A methionine on a helix of the target, a nucleotidyltransferase from an unclassified Spirochaetota organism, marked the site studied here, with phenylalanines, acidic residues and an arginine-bearing loop nearby. The binder was a 94-residue minibinder. All structures and outcomes were computed, and no affinity measurement supports them.

Target sequence: MNQEIVNTLRSSKKYMQDTYNITKLGVFGSFARGDERADSDVDILVEFALTPGMKEFFGVEEYIENLLKRKIDLVREKGIRPELKENILSEVIFI

Starting binder sequence: MASFEEVKEAIRELLKEQEGKIYLDFDKLRELLERLFAGKDERGERLYDELVRDLNRFERKEEKAAERGEPPREQKKDIVDMLIQDIRDFYENQ

A model of the two together, with the target as the first chain:
């Protein structure tokens, strides 16, 4: 399951980089640890070359939801609470 | 018509930080955006509709997390920065 999500994201990485100016993409949370439930959202870490607008940000979220056929929670690294950052970065699987 | 800098400042004043926690009054933010952009012309109306749609999406995600007892990731400051970027683009592309 975790491998399937990672493989699907990797197959679309070039497209996303070119289309949405993404500089980093990673999976964290339960899908990175391998303890996800059937109804778990996929936690996705993202970084853009320049600050996106909300339209672009949520457009990426919708694209990935359609790609994975799952709900995702898209999070910019700058939007992570400081007290959570070390834990998230320690488990992230970069695509 | 308000300038981009005046709009940016007004929006950022709706963010409050107290003891490391970020608060955002979504109702006041929607009211401000309506006053600034809705009912002016087609271009402003489109921006207003798009911003409100995205803010409603974000607010629902926050509400859903709270209902599950999940800690918030405190993305409110980042969402406001991205909202301001949409508004900057609107002013620059007039």
């Amino acid at each position: 399951m975790n491998q399937e999500i990672v493989n699907t994201l990797r197959s679309s990485k070039k497209y996303m980089q070119d289309t949405y100016n993404i500089t980093k993409l990673g999976v964290f949370g339960s899908f990175a640890r391998g303890d996800e439930r059937a109804d778990s959202d996929v936690d996705i870490l993202v970084e853009f070359a320049l600050t996106p607008g909300m339209k672009e940000f949520f457009g990426v979220e919708e694209y990935i939801e359609n790609l994975l056929k799952r709900k995702i929670d898209l999070v910019r690294e700058k939007g992570i609470r400081p007290e959570l950052k070390e834990n998230i970065l320690s488990e992230v699987i970069f695509i | 018509m308000a300038s981009f800098e005046e709009v940016k400042e007004a929006i950022r004043e709706l963010l409050k930080e107290q003891e490391g926690k970020i608060y955002l009054d979504f109702d006041k933010l929607r009211e401000l955006l309506e006053r600034l952009f809705a009912g002016k012309d087609e271009r402003g109306e489109r921006l207003y509709d798009e911003l409100v749609r995205d803010l409603n999406r974000f607010e629902r995600k926050e509400e859903k997390a709270a209902e599950r007892g999940e800690p918030p990731r405190e993305q409110k400051k980042d969402i406001v920065d991205m909202l301001i970027q949409d508004i900057r683009d609107f002013y620059e592309n007039q």

The starting binder met the target through helix 3, helix 4 and the loop between them. Each trial introduced one or more mutations into the parent sequence, meaning the best binder up to that point.

Trial 1, K61Y, replaced a helix 3 lysine that formed salt bridges with target Glu61 and Asp73 and a hydrogen bond to the Ile72 backbone. The ranking was essentially unchanged, and the parent sequence stayed. The tyrosine lay against target Phe58 and hydrogen-bonded to Glu61, perhaps offsetting the lost charge pairs.

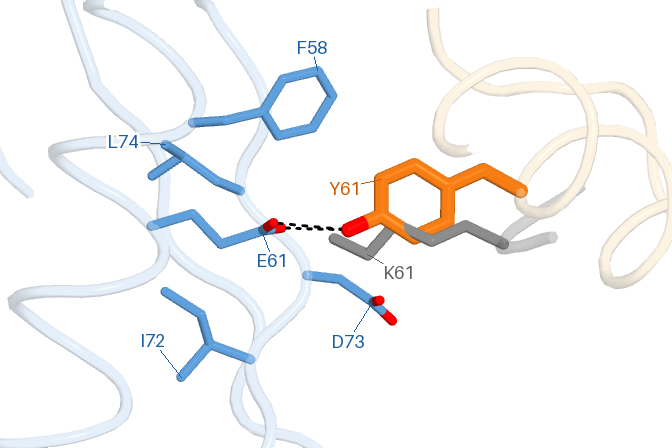
K61Y near target Phe58, Glu61 and Asp73, with the old side chain gray, the new one orange and target residues blue. These views use one predicted model apiece and draw its polar contacts as dashes; the text follows the consensus of the predictions, so the two can differ.

Trial 2, F58G, removed a helix 3 ring that only grazed the target's own Phe58. The variant ranked better and became the parent sequence. Glycine itself made little contact, but binder Lys61 gained a hydrogen bond to the target Leu74 backbone, Arg73 reached target Leu84, and Gln75 paired backbones with target Gly79. Some other contacts lapsed, so the benefit may have come from a shift in the pose.

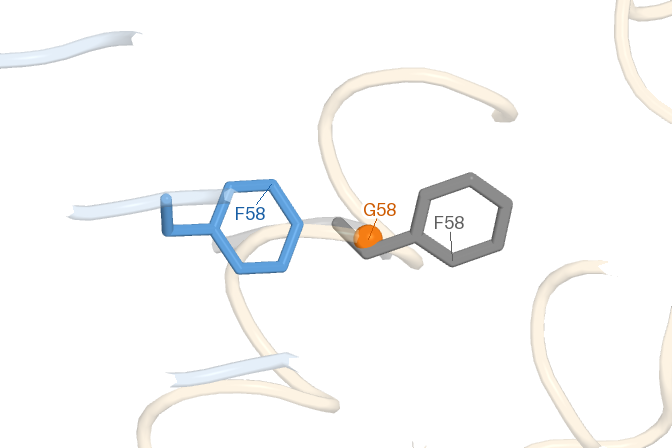
F58G in the binder, beside target Phe58.

Trial 3 combined E74V+Q75M+D78E+M82K. In the loop, Glu74 had touched target Val75, and Gln75 the target's Gly79 to Pro82 stretch. On helix 4, Asp78 had paired with target Arg76, while Met82 nestled among target Pro52, Gly53, Met54, Phe57 and Arg76. The predicted effect was strongly negative. Glu78 kept the salt bridge and Met75 the backbone bond to target Gly79, but Lys82 put a charge in largely nonpolar surroundings, a plausible cause that this trial did not isolate.

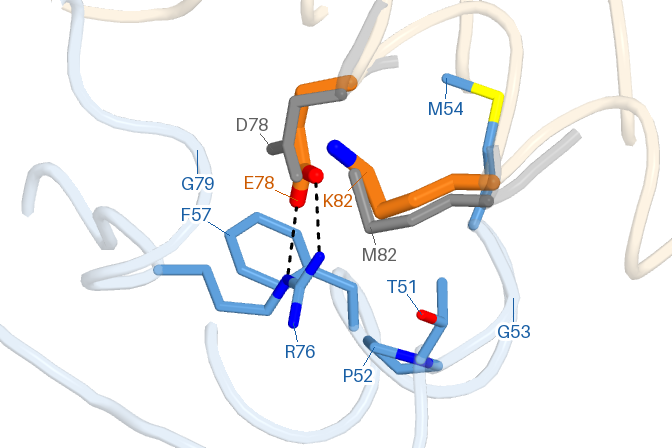
M82K and D78E with target Met54, Phe57, Arg76 and Gly79.

In trial 4, L55G changed a helix 3 leucine that rested on target Met54. It ranked far worse. Glycine made no lasting target contact, and probably cost both hydrophobic packing and helix stability.

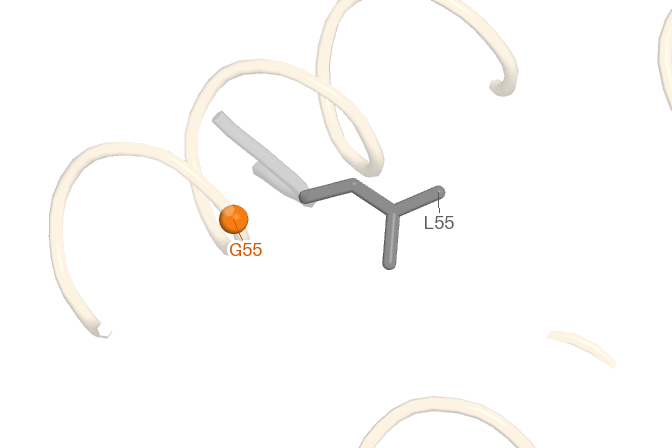
L55G, with the old binder superimposed on the new pose.

Trial 5 tested L83F on helix 4, where the leucine also touched target Met54. The variant underperformed in silico. Phenylalanine kept that contact while binder Leu55 lost its own, suggesting that the larger ring disturbed the fit around the methionine.

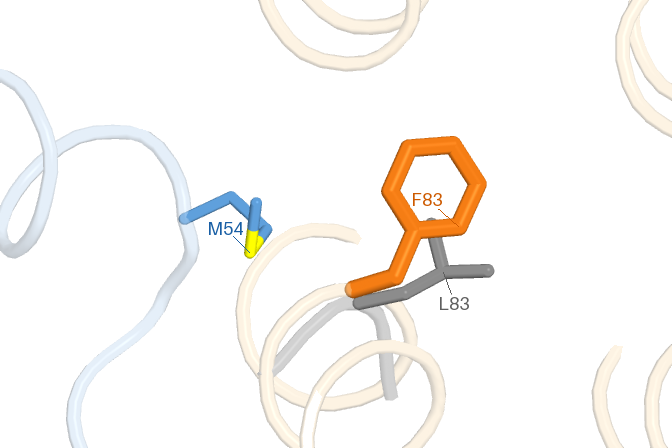
L83F beside target Met54.

Trial 6, L55W, returned to the helix 3 leucine that lay against target Met54. The predicted effect was negative. Despite its size, tryptophan found no stable contact with the target, so shape seemed to matter more here than hydrophobic bulk.

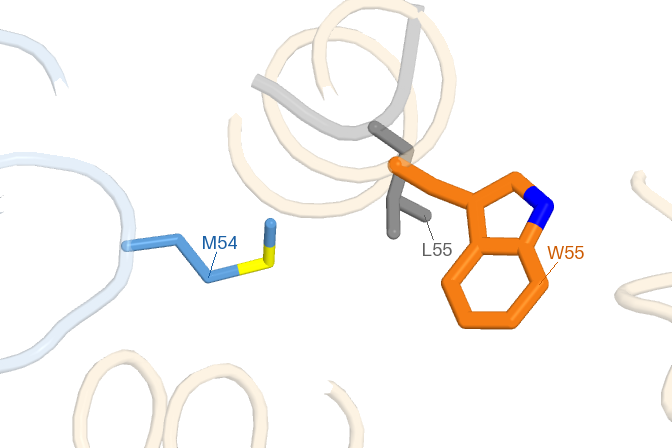
L55W with target Met54.

Trial 7 introduced I22L+N56K+E74R+Q75S. The backbone of Ile22, on strand 2, had hydrogen-bonded to target Arg81, Asn56 had no regular partner, and Glu74 and Gln75 lay along target Val75 and Gly79 to Pro82. The variant ranked about level with the parent sequence and was not retained. Leu22 lost its contact, Arg74 bonded to the target Leu74 backbone, and Ser75 preserved the backbone pairing with target Gly79. Gains and losses may have canceled.

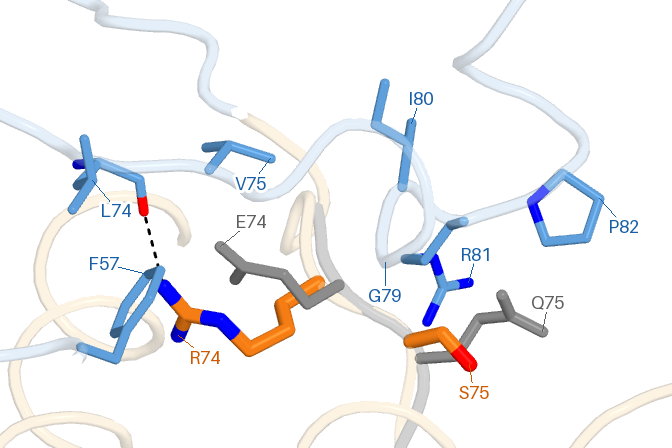
E74R and Q75S near target Leu74, Val75, Gly79 and Arg81.

Trial 8 applied E74N+D81I+L83E+D86P. Glu74 had contacted target Val75, Asp81 had brushed target Thr51, Leu83 had leaned on target Met54, and Asp86 had hydrogen-bonded to the backbone of target Met54 and Lys55. This design ranked far worse, and its position on the target could not be modelled reliably. A charge beside the methionine and a proline in helix 4 were both plausible causes.

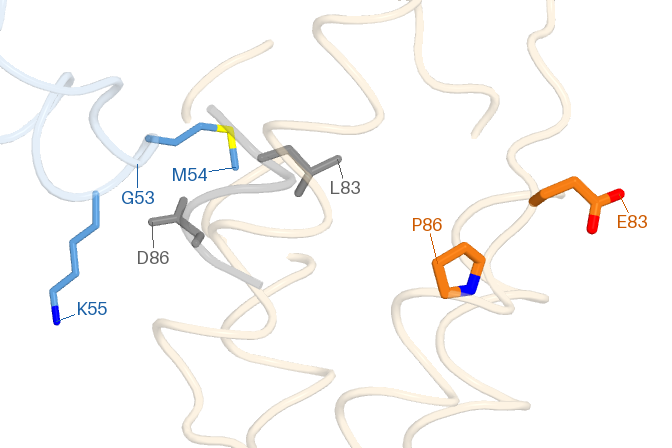
D86P and L83E, overlaid on the earlier pose near target Gly53, Met54 and Lys55.

Trial 9 made M82K alone, at the methionine seated among target Pro52, Gly53, Met54, Phe57 and Arg76. It underperformed by a wide margin in silico and yielded no dependable pose. The cost of partly burying a charge was the likely reason, and this mutation could have sufficed to explain trial 3.

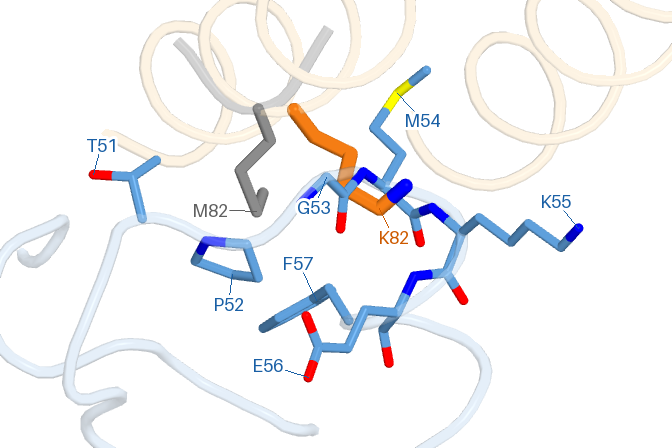
M82K, overlaid on the earlier pose near target Pro52, Gly53, Met54 and Phe57.

In trial 10, R73N replaced a loop arginine that formed salt bridges with target Asp43 and Asp73, lay against Phe28, Val75 and Leu84, and paired backbones with Arg81. The predicted effect was large and negative. Asparagine touched only target Val75 and Gly79, and binder Pro72 and Gln75 lost their hydrogen bonds. A short, neutral side chain apparently could neither reach the aspartates nor hold the loop in place.

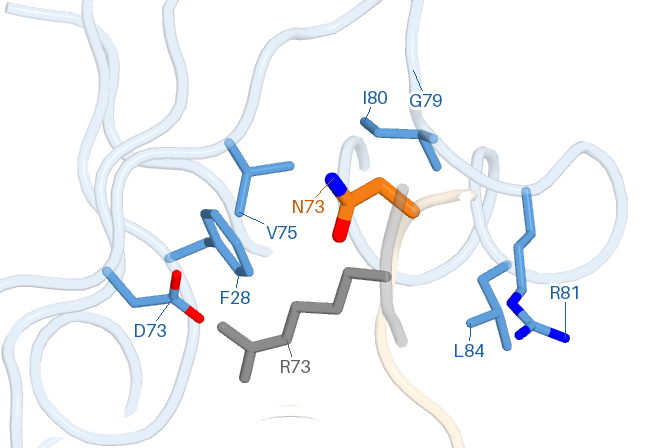
R73N with target Phe28, Asp73, Val75, Arg81 and Leu84.

Trial 11, D54G, altered a helix 3 aspartate that touched target Met54 and Phe58 and hydrogen-bonded to the Lys55 backbone. It ranked worse. Glycine scarcely reached the methionine, and a regained salt bridge from binder Glu50 to target Lys55 seemingly did not make up the loss.

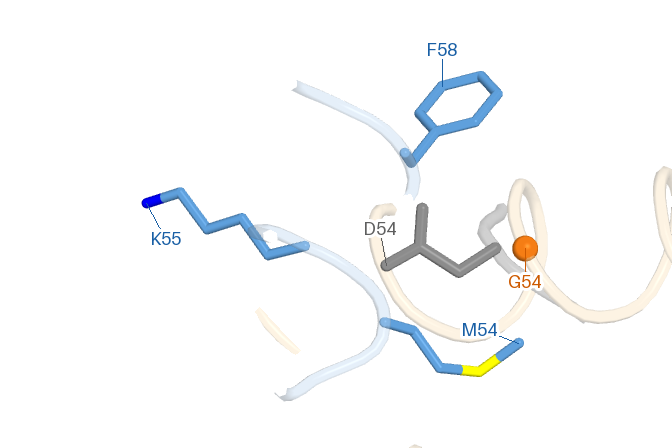
D54G near target Met54, Lys55 and Phe58.

Trial 12 combined I22H+K61Y+E74T+L83Y. Ile22 had bonded to target Arg81, Lys61 had paired with target Glu61 and Asp73, and Glu74 and Leu83 had touched target Val75 and Met54, respectively. The combination underperformed in silico. His22 engaged target Arg81 and Tyr61 spread across target Phe58, Glu61, Asp73 and Leu74. Tyr83 stayed on target Met54 while binder Leu55 left it, as with L83F, which suggested but did not establish a penalty for a ring at position 83.

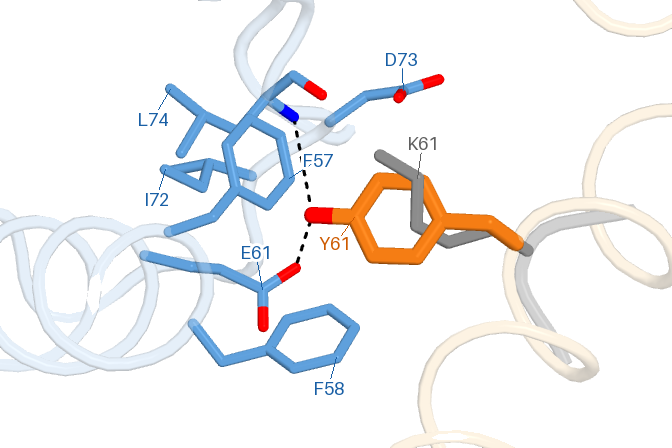
K61Y with target Phe58, Glu61, Asp73 and Leu74.

Trial 13 tested I22L+L55I+R57Y+D86S. Ile22 had bonded to target Arg81, Leu55 and Asp86 had both contacted target Met54, and Arg57 on helix 3 had formed salt bridges with target Glu61, Glu62 and Glu65. The design ranked far worse. Tyr57 offered a hydrogen bond to target Glu61 in place of those bridges, Ile55 hardly reached the methionine, and Ser86 bonded to the backbone of target Met54 but no longer Lys55. Leu22 lost contact too, so several losses may have added up.

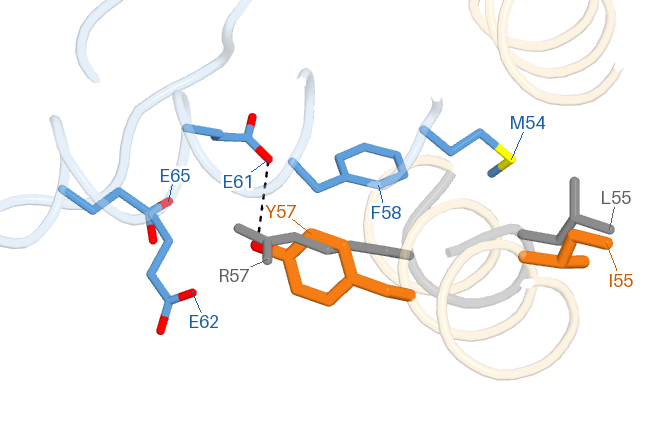
R57Y and L55I near target Met54, Phe58, Glu61, Glu62 and Glu65.

Trial 14, L51N, changed a helix 3 leucine in only glancing contact with target Met54. The predicted effect was strongly negative, and no reliable pose emerged. So light a contact did not explain the result; the leucine may instead have supported the binder's own fold.

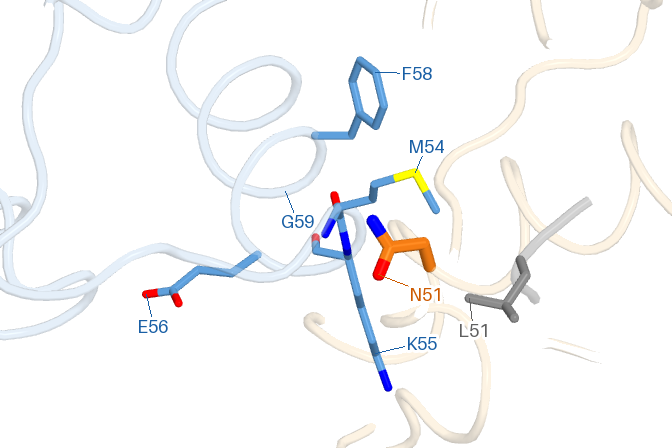
L51N, overlaid on the earlier pose near target Met54, Lys55 and Phe58.

Trial 15 introduced M82E, where methionine had fitted against target Pro52, Gly53, Met54, Phe57 and Arg76. The variant ranked far worse and could not be placed with confidence. Since both charges had fared badly, the position appeared to need a nonpolar side chain despite the nearby target arginine.

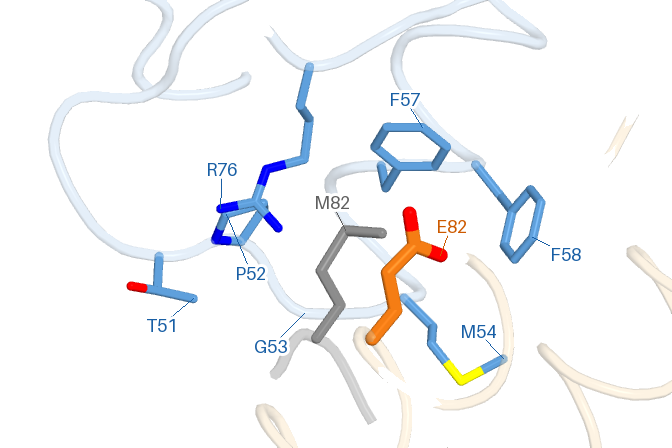
M82E with target Pro52, Met54, Phe57 and Arg76.

Trial 16 applied G58F+E74Q+Q75T+E92D. Gly58 had just reached target Phe58, Glu74 had touched target Val75 close to the like-charged Asp73, Gln75 had followed target Gly79 to Pro82, and Glu92 on helix 4 had no consistent contact. This design outperformed the parent sequence in silico and replaced it. The restored phenylalanine now lay against target Met54, Phe57 and Phe58, unlike in the starting design. Gln74 bonded to the target Arg76 backbone, Thr75 kept the pairing with target Gly79, and Asp92 remained unengaged. Better ring packing and relief of charge repulsion were plausible contributors, though neither was isolated.

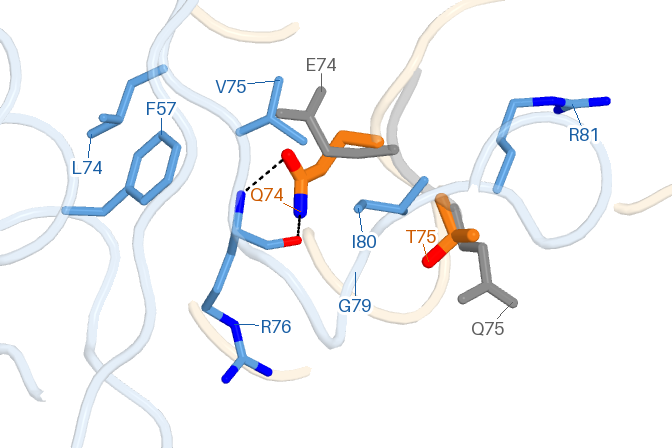
E74Q and Q75T near target Val75, Arg76, Gly79 and Arg81.

Trial 17, Q85K, replaced a helix 4 glutamine lying against target Pro52 and Gly53. The predicted effect was neutral, and the parent sequence was kept. Lysine made the same contacts, which probably depended little on the side chain's tip.

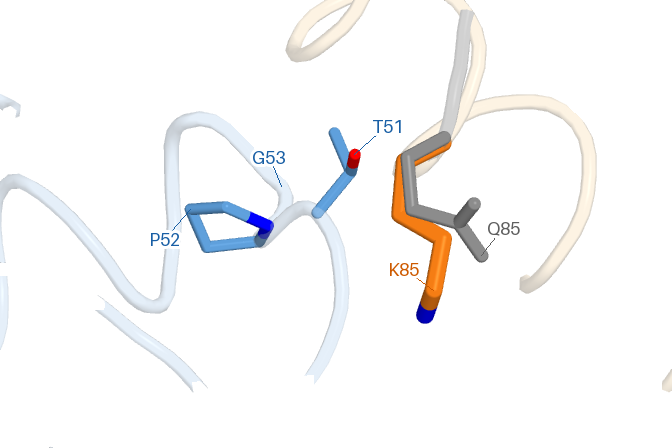
Q85K beside target Thr51, Pro52 and Gly53.

Trial 18 combined D54E+L55I+R57Y+R73E. Asp54 and Leu55 had touched target Met54, Arg57 had paired with target Glu62, and Arg73 with target Asp43 and Asp73. The variant ranked far worse. Glu54 kept its packing, Ile55 lost contact, and Tyr57 traded the salt bridge for a hydrogen bond to target Glu61. Glu73 faced the target aspartates with a like charge, a probable penalty that could not be separated from the other mutations.

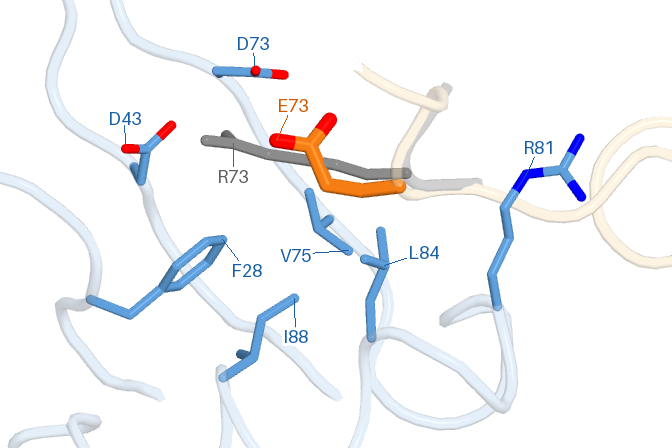
R73E with target Phe28, Asp43, Asp73, Val75 and Arg81.

The best design overall came from trial 16. It ranked far better than the start and had a confidently predicted interface. Because binder position 58 had returned to phenylalanine, its net mutations were E74Q+Q75T+E92D.

Final binder sequence: MASFEEVKEAIRELLKEQEGKIYLDFDKLRELLERLFAGKDERGERLYDELVRDLNRFERKEEKAAERGEPPRQTKKDIVDMLIQDIRDFYDNQ

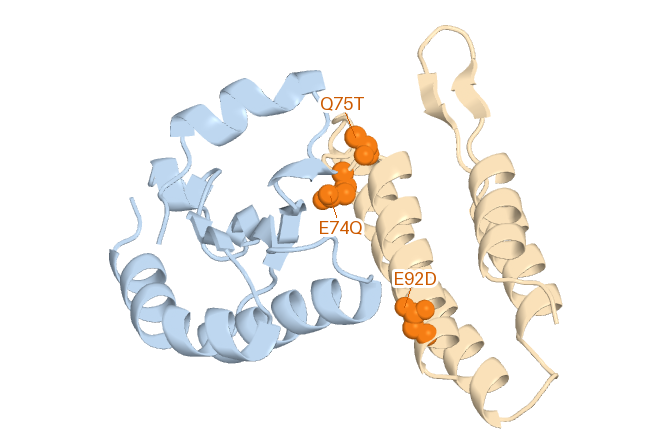
The final complex, with the target pale blue, the binder pale orange and side chains that differ from the start as orange spheres.

The predictions favored a binder that surrounded target Met54 with well-fitted nonpolar side chains: methionine at 82 and leucines at 51, 55 and 83. Binder Phe58 joined this cluster in the final design, although glycine had ranked better in the starting background. At the cluster's edge, aspartate was preferred to glycine at 54, and binder Asp86 bonded to the target backbone, though it was never mutated alone.

The target's acidic residues were best met by positive charge, above all a long arginine at binder position 73 reaching target Asp43 and Asp73. Binder Arg57 and Lys61 added salt bridges, with tyrosine tolerated at 61, and binder Asp78 complemented target Arg76. The favored loop carried neutral polar residues at 74 and 75 and hydrogen-bonded to the target backbone, while position 85 accepted glutamine or lysine. The predictions argued against either charge at 82, asparagine at 51, glycine or tryptophan at 55, an aromatic ring at 83, and loss of the arginine at 73.